Mutations in a nanobody modelled against a Nocardia Roadblock/LAMTOR2 domain

The surface covered by the nanobody comprised an acidic helix, the largely nonpolar edge of a neighbouring sheet and the N-terminal residues of the target, a Roadblock/LAMTOR2 domain-containing protein from Nocardia. All structures and binding effects described here were computed, and none is an experimental observation.

Target sequence, possibly a single domain of the protein: MVAWRETASDLAQSDLDGLLDEALTVAEQRLTEHGQLVPFGLVVDRKGTTQLITAEAAGATQSLALGTAAIGAMRSRIRAAALVVDVRLPDTGGDGVEVFLEHAEGIALTVLEPYRLEGENLSVSPLEASTAQRRIWR

Starting nanobody: QVQLQESGGGLVEAGGSLRLSCLGSGLISSLNAVGWFRQAPGKEREFVASIRWRSGLLNYADSVKGRFTISRDNAKNTVYLQMSSLKPEDTAVYYCAGRPGILLTVWGQGTQVTVSS

Folding the sequences together gives this model.
Amino acid sequence: MVAWRETASDLAQSDLDGLLDEALTVAEQRLTEHGQLVPFGLVVDRKGTTQLITAEAAGATQSLALGTAAIGAMRSRIRAAALVVDVRLPDTGGDGVEVFLEHAEGIALTVLEPYRLEGENLSVSPLEASTAQRRIWR
Amino acid sequence: QVQLQESGGGLVEAGGSLRLSCLGSGLISSLNAVGWFRQAPGKEREFVASIRWRSGLLNYADSVKGRFTISRDNAKNTVYLQMSSLKPEDTAVYYCAGRPGILLTVWGQGTQVTVSS
């Protein structure tokens, strides 16, 4: 997991660390307030400003596909992106917030935050991360 | 880089209370999360409590729910662990920990808490 930092610029590390923090902040707030998480995206433009990307569709898979396409159409104007989705965890039967992260410098990661939501009480478990295939910057 | 320094440990009788402090040498608000872990002799370090800085999400180990409270004071660049209804099994070295980025952790030096019966 630390290997990606060995080849990443300071800017890419800062962008991806900040994107993850923002993604989890939004996801945790939505889970707490609404009891569920609809897929969403975040992008960092070339000036370093983070923006929320929403795409509404009939289901989560279609919403994620629309979000990915919308972000792809922006790739020349942005330098980093995240896609955030609620996933079922087969090992525990529980749920997780899955954050895909990609940087224009050629880095892609997936981060998972396992969670339990009991009524209005959200609790989380330690993050898990792995390298991922690029989806936005070929 | 943020460095973390714990204080407030000591000897206390069962049923008593202590408040631990974690002071940052740099802005503690730059960390994604800050929390407390503990390690008793011969045991692995275990999670106690944490705060996700921006969302405000608090998380507690089952063994301390209802007895321990994590909080922060941004003006003092400090995170606290208020411990009450202490039990001998809470005896451990307590460590403050912070997450500056994806799967990175910075640790304090630890402060000893001893709960006598």

Residues are numbered sequentially along each chain, without an antibody numbering scheme. In the starting model, the nanobody's CDR1 and CDR2 faced the helix carrying D21, E22, T25 and E28, and CDR2 also reached the target's strand at L122 and V124. CDR3 lay against the target's N-terminal region, the start of the acidic helix and the stretch around L127. Each variant carried one nanobody mutation and was compared with the incumbent, the best design up to that point.

The first variant, L103R, altered a CDR3 leucine that rested against M1, L127 and A129 of the target. The modelled interface deteriorated sharply. No reliable bound arrangement emerged, so the arginine's contacts could not be described, but a long, charged side chain probably suited these nonpolar neighbours poorly.

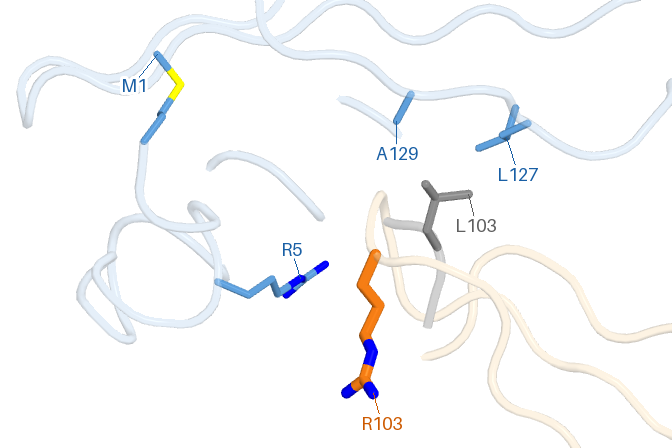
L103R near target M1, R5, L127 and A129, with the old side chain in gray, the new one in orange and target residues in blue. Dashes in these pictures mark polar contacts in a single prediction; a bond that most other predictions lack is treated as absent in the text.

L104R changed the adjacent leucine, which lay against the target's R5. Predicted binding was weaker. The new arginine still touched R5 but placed one positive charge close to another, and repulsion was the likely cause.

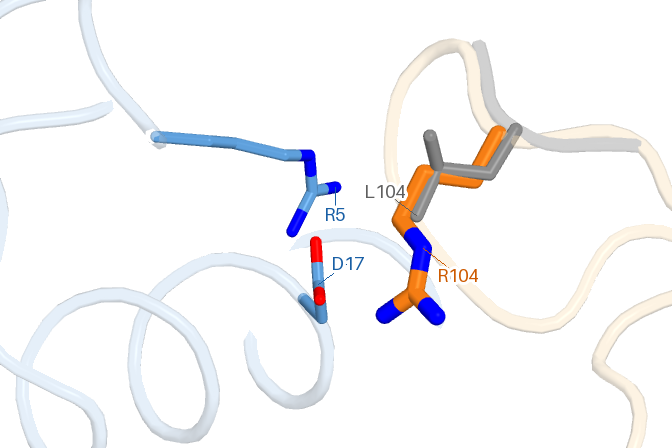
L104R with target R5 and D17.

In CDR2, R54K replaced an arginine that formed salt bridges with the target's D21 and E22 and contacted T25. The mutation was predicted to be harmless, without a clear benefit. Lysine kept these interactions and also packed against D21, while the nanobody's R52 gained a salt bridge to target E113. Either cation seemed able to serve this acidic patch, and the starting design remained the incumbent.

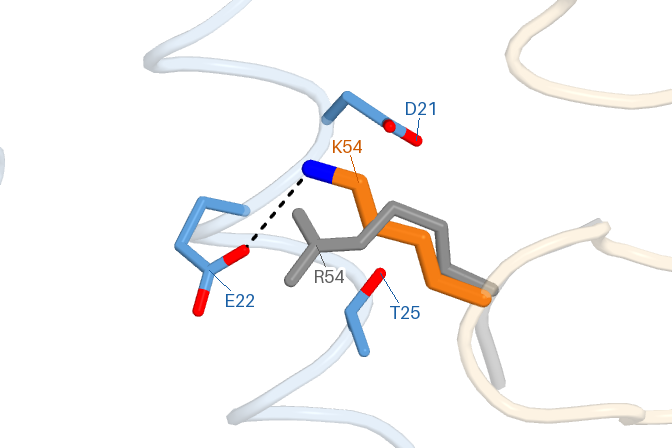
R54K with target D21, E22 and T25.

R99I exchanged a CDR3 arginine that leaned on the target's L127 for isoleucine. This was predicted to weaken binding. Isoleucine made no persistent contact with the target, and the nanobody's S55 lost its hydrogen bond to target E28. Although nonpolar, the shorter side chain apparently could not reach the leucine that arginine had touched.

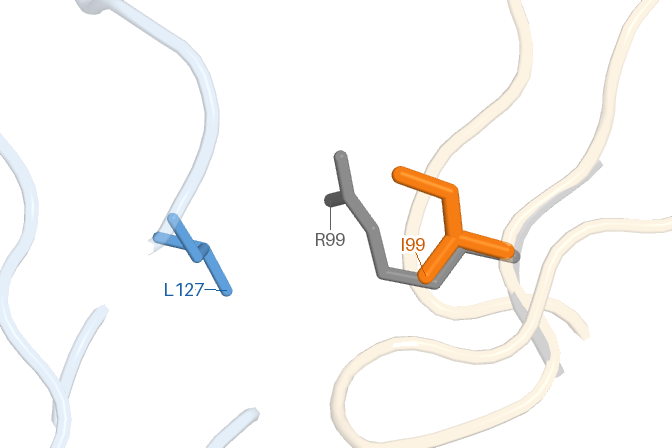
R99I with target L127.

N32Q lengthened a CDR1 asparagine that sat against the target's D21. The modelled interface improved, and the variant became the incumbent. Glutamine retained the D21 contact and added a hydrogen bond to the backbone of target D17, probably because the extra methylene brought its amide within reach. The gain came despite lost contacts between nanobody R52 and target L24, and between nanobody L103 and target L127.

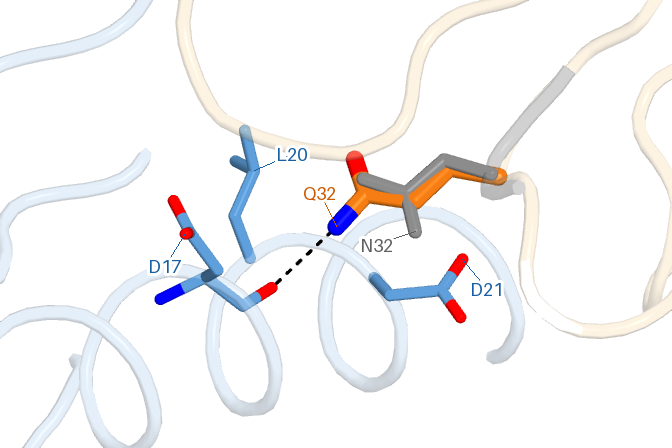
N32Q with target D17, L20 and D21.

On this background, L103Y replaced a leucine whose steady partner was now the target's A129. Predicted binding was much weaker. Tyrosine contacted target V2 and A129 and hydrogen-bonded to the A129 backbone, so the contacts alone did not explain the loss. Taken with L103R, the result suggested that the site accommodated large side chains with polar ends poorly.

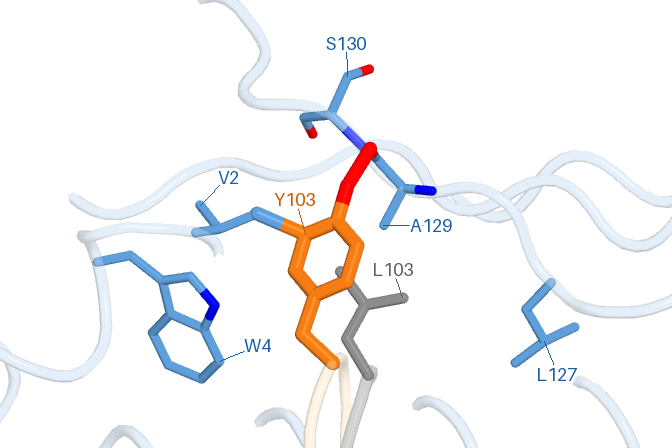
L103Y with target V2, W4, L127, A129 and S130.

Q32W put tryptophan in place of the glutamine that touched the target's D21 and bonded to the D17 backbone. It was predicted to be very harmful. The indole lay against target D17, L20 and D21, but the hydrogen bond was gone, as were the contacts of nanobody S55 with target T25 and of nanobody R99 with target L127. A bulky ring may have displaced the nanobody where a slender amide had fitted.

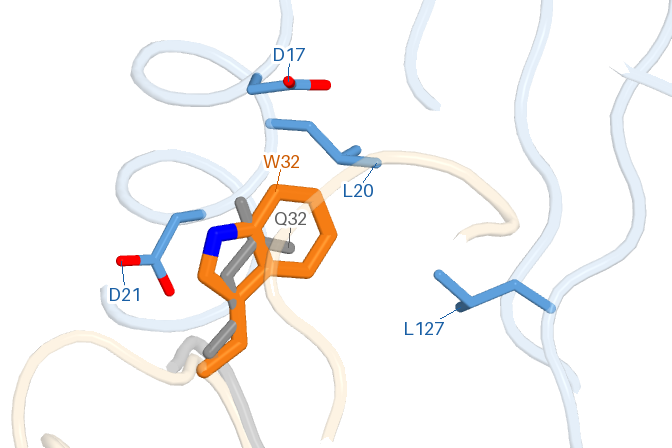
Q32W with target D17, L20, D21 and L127.

L103V shortened the CDR3 leucine lying against the target's A129. The modelled interface was about as good as before, and the incumbent was retained. Valine touched target M1 instead, and the nanobody's S55 gained packing against target E28. Unlike arginine and tyrosine, valine kept the position compact and aliphatic, which probably explained the tolerance.

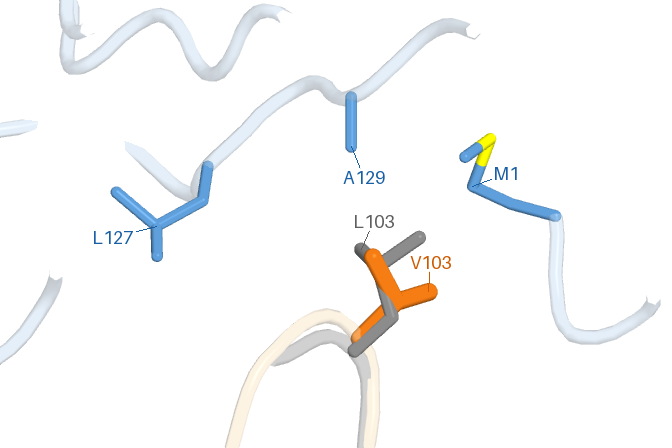
L103V with target M1, L127 and A129.

R52W replaced the CDR2 arginine that formed salt bridges with the target's D21 and E28 and also packed along E28. The mutation was predicted to weaken binding severely. The nanobody could no longer be placed on the target with confidence. Losing a positive charge between these carboxylates was a plausible cause, although the bulk of the indole may have contributed.

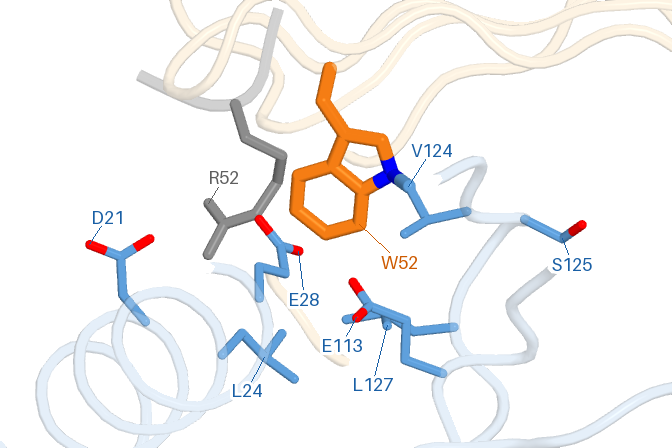
R52W with target D21, L24, E28, E113, V124, S125 and L127.

L57N introduced an amide at a CDR2 leucine that contacted the target's E28, L122 and V124. The modelled interface deteriorated. Asparagine hydrogen-bonded to E28 but gave up the packing against L122 and V124. Elsewhere, nanobody R52 regained target L24, while nanobody S55 and N59 lost contact with target T25 and S123, respectively. The new polar bond evidently did not compensate for leaving the nonpolar strand residues.

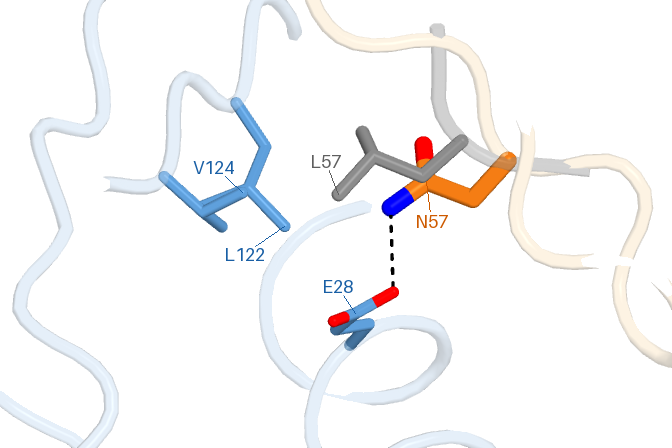
L57N with target E28, L122 and V124.

R52Y placed tyrosine at the arginine bridging the target's D21 and E28. Predicted binding was far weaker. As with tryptophan, the model yielded no dependable complex. A smaller ring bearing a hydroxyl was thus no substitute either, consistent with a need for arginine's charge, its flexible reach or both.

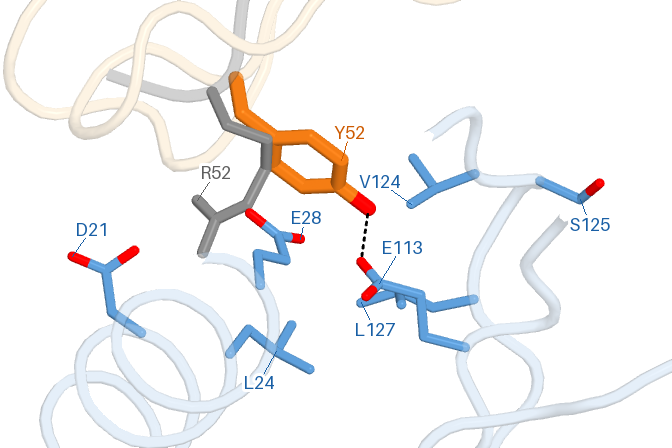
R52Y with target D21, L24, E28, E113, V124, S125 and L127.

R54K was then made in the incumbent carrying N32Q, where the arginine still paired with the target's D21 and E22 and touched T25. The mutation was predicted to strengthen binding, and the double mutant became the incumbent. Lysine again preserved those interactions and added packing against D21. Nanobody S55 gained packing against target E28, and nanobody L103 recovered target M1 and L127. Because the same exchange had been neutral in the starting design, its benefit appeared to depend on Q32, perhaps through a small adjustment in how the nanobody sat around D21.

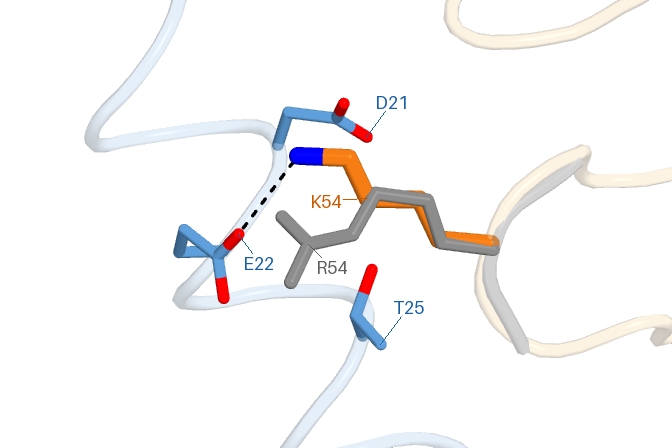
R54K in the N32Q background, with target D21, E22 and T25.

L57W enlarged the leucine that rested on the target's E28, L122 and V124. This was predicted to be harmful. Tryptophan kept the same partners, but neighbouring interactions shifted. Nanobody R52 lost its hydrogen bonds to target T25 and the D21 backbone, while gaining packing against L24 and T25 and a salt bridge to E113. Nanobody K54 also lost target T25. The larger ring may have disturbed the seating of CDR2 on the helix.

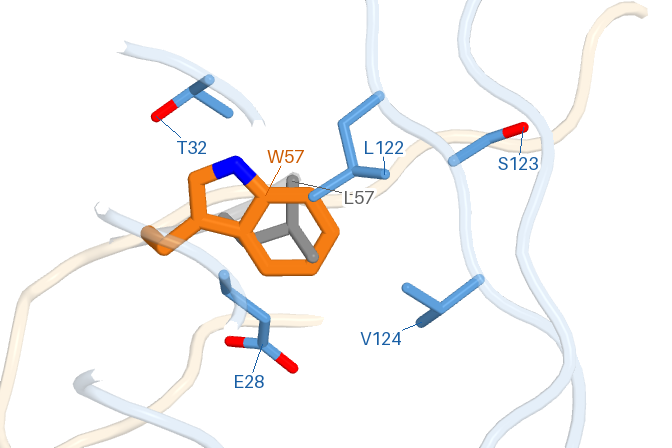
L57W with target E28, T32, L122, S123 and V124.

L58I swapped a CDR2 leucine that only grazed the target's L122 for its isomer. Predicted binding was essentially unchanged, and the mutation was not carried forward. Isoleucine made the same marginal contact, as might be expected of a conservative exchange at the rim of the interface.

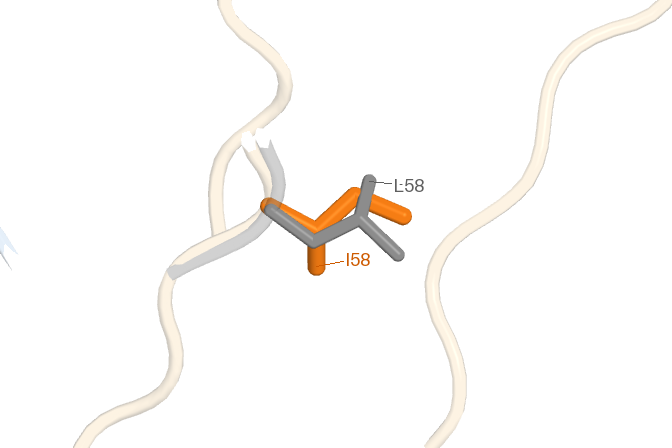
L58I, with no target residue near enough to be drawn.

S55T added a methyl group to the CDR2 serine that lay against the target's T25 and E28 and hydrogen-bonded to E28. The modelled interface deteriorated. Threonine preserved the serine's interactions, but nanobody R52 lost its bond to the backbone of target D21, and nanobody K54 and N59 lost contact with target T25 and S123, respectively. Even this small addition may have crowded the loop against the helix.

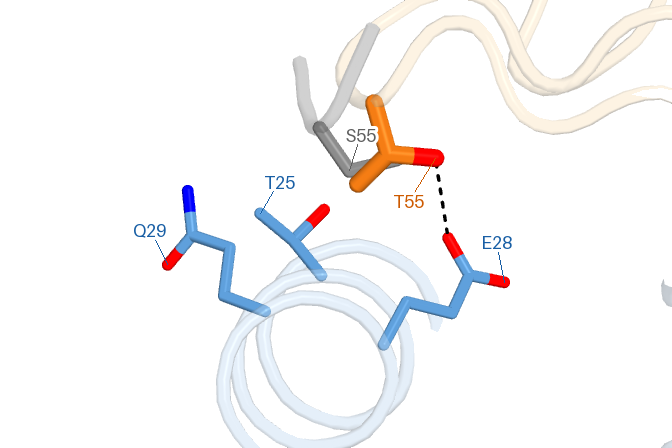
S55T with target T25, E28 and Q29.

S55F substituted phenylalanine for the same serine, with its T25 contact and hydrogen bond to the target's E28. Predicted binding was weaker. The ring lay farther along the target helix, against E28, Q29 and T32. It had neither the hydrogen bond nor the T25 contact, and nanobody K54 also lost T25. Since threonine had kept the bond and still fared worse than serine, small size probably mattered here in its own right.

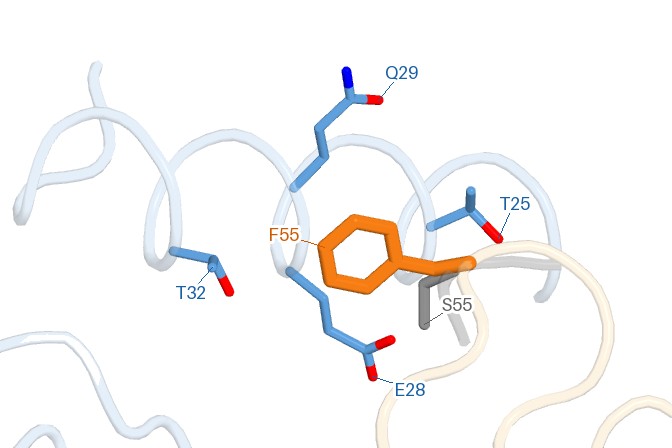
S55F with target T25, E28, Q29 and T32.

L57V trimmed the leucine contacting the target's E28, L122 and V124. It was predicted to be harmless but offered no advantage, so the incumbent stood. Valine kept these partners and also touched target S123, while nanobody S55 lost target T25. Together with the asparagine and tryptophan variants, this pointed to a preference for a nonpolar side chain of modest size.

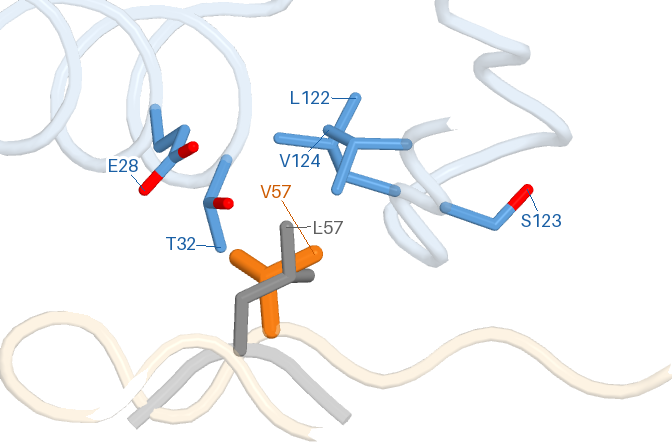
L57V with target E28, T32, L122, S123 and V124.

The best design overall carried N32Q and R54K. Its interface was modelled with confidence, and its predicted binding was much stronger than that of the starting nanobody.

Final nanobody: QVQLQESGGGLVEAGGSLRLSCLGSGLISSLQAVGWFRQAPGKEREFVASIRWKSGLLNYADSVKGRFTISRDNAKNTVYLQMSSLKPEDTAVYYCAGRPGILLTVWGQGTQVTVSS

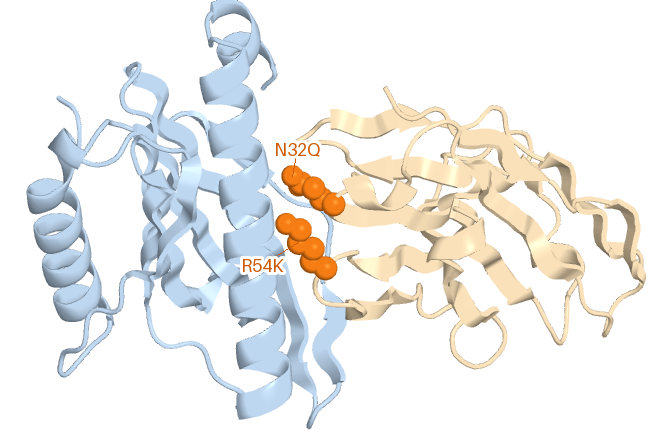
The whole final complex, with the target in pale blue, the nanobody in pale orange and the side chains that differ from the start as orange spheres.

Against the target's acidic helix, the predictions favored positive charge and slim polar side chains. The nanobody's R52 was central, pairing with D21 and E28 and hydrogen-bonding to T25 and the D21 backbone. A cation at position 54 engaged target D21 and E22, with lysine preferred once Q32 was present. Glutamine at position 32 reached the backbone of target D17, and serine was the best side chain tested at position 55, beside target T25 and E28.

On the nonpolar surfaces, the predictions favored leucine or valine at nanobody position 57, against target L122 and V124, and at position 103, near target M1, L127 and A129. The long side chain of nanobody R99 maintained contact with target L127, and L104 provided an uncharged neighbour for target R5. Nanobody N59 bonded to the backbone of target V124, while I102 packed against target W4, L16, D17 and L20 and used its backbone to bond to R5 and D17. Neither was mutated, so their side-chain preferences remained untested. The changes to avoid, according to the models, were aromatic rings at nanobody positions 32, 52, 55, 57 and 103, added bulk at 55, a polar amide at 57, shortening to isoleucine at 99, and positive charge at 103 or 104.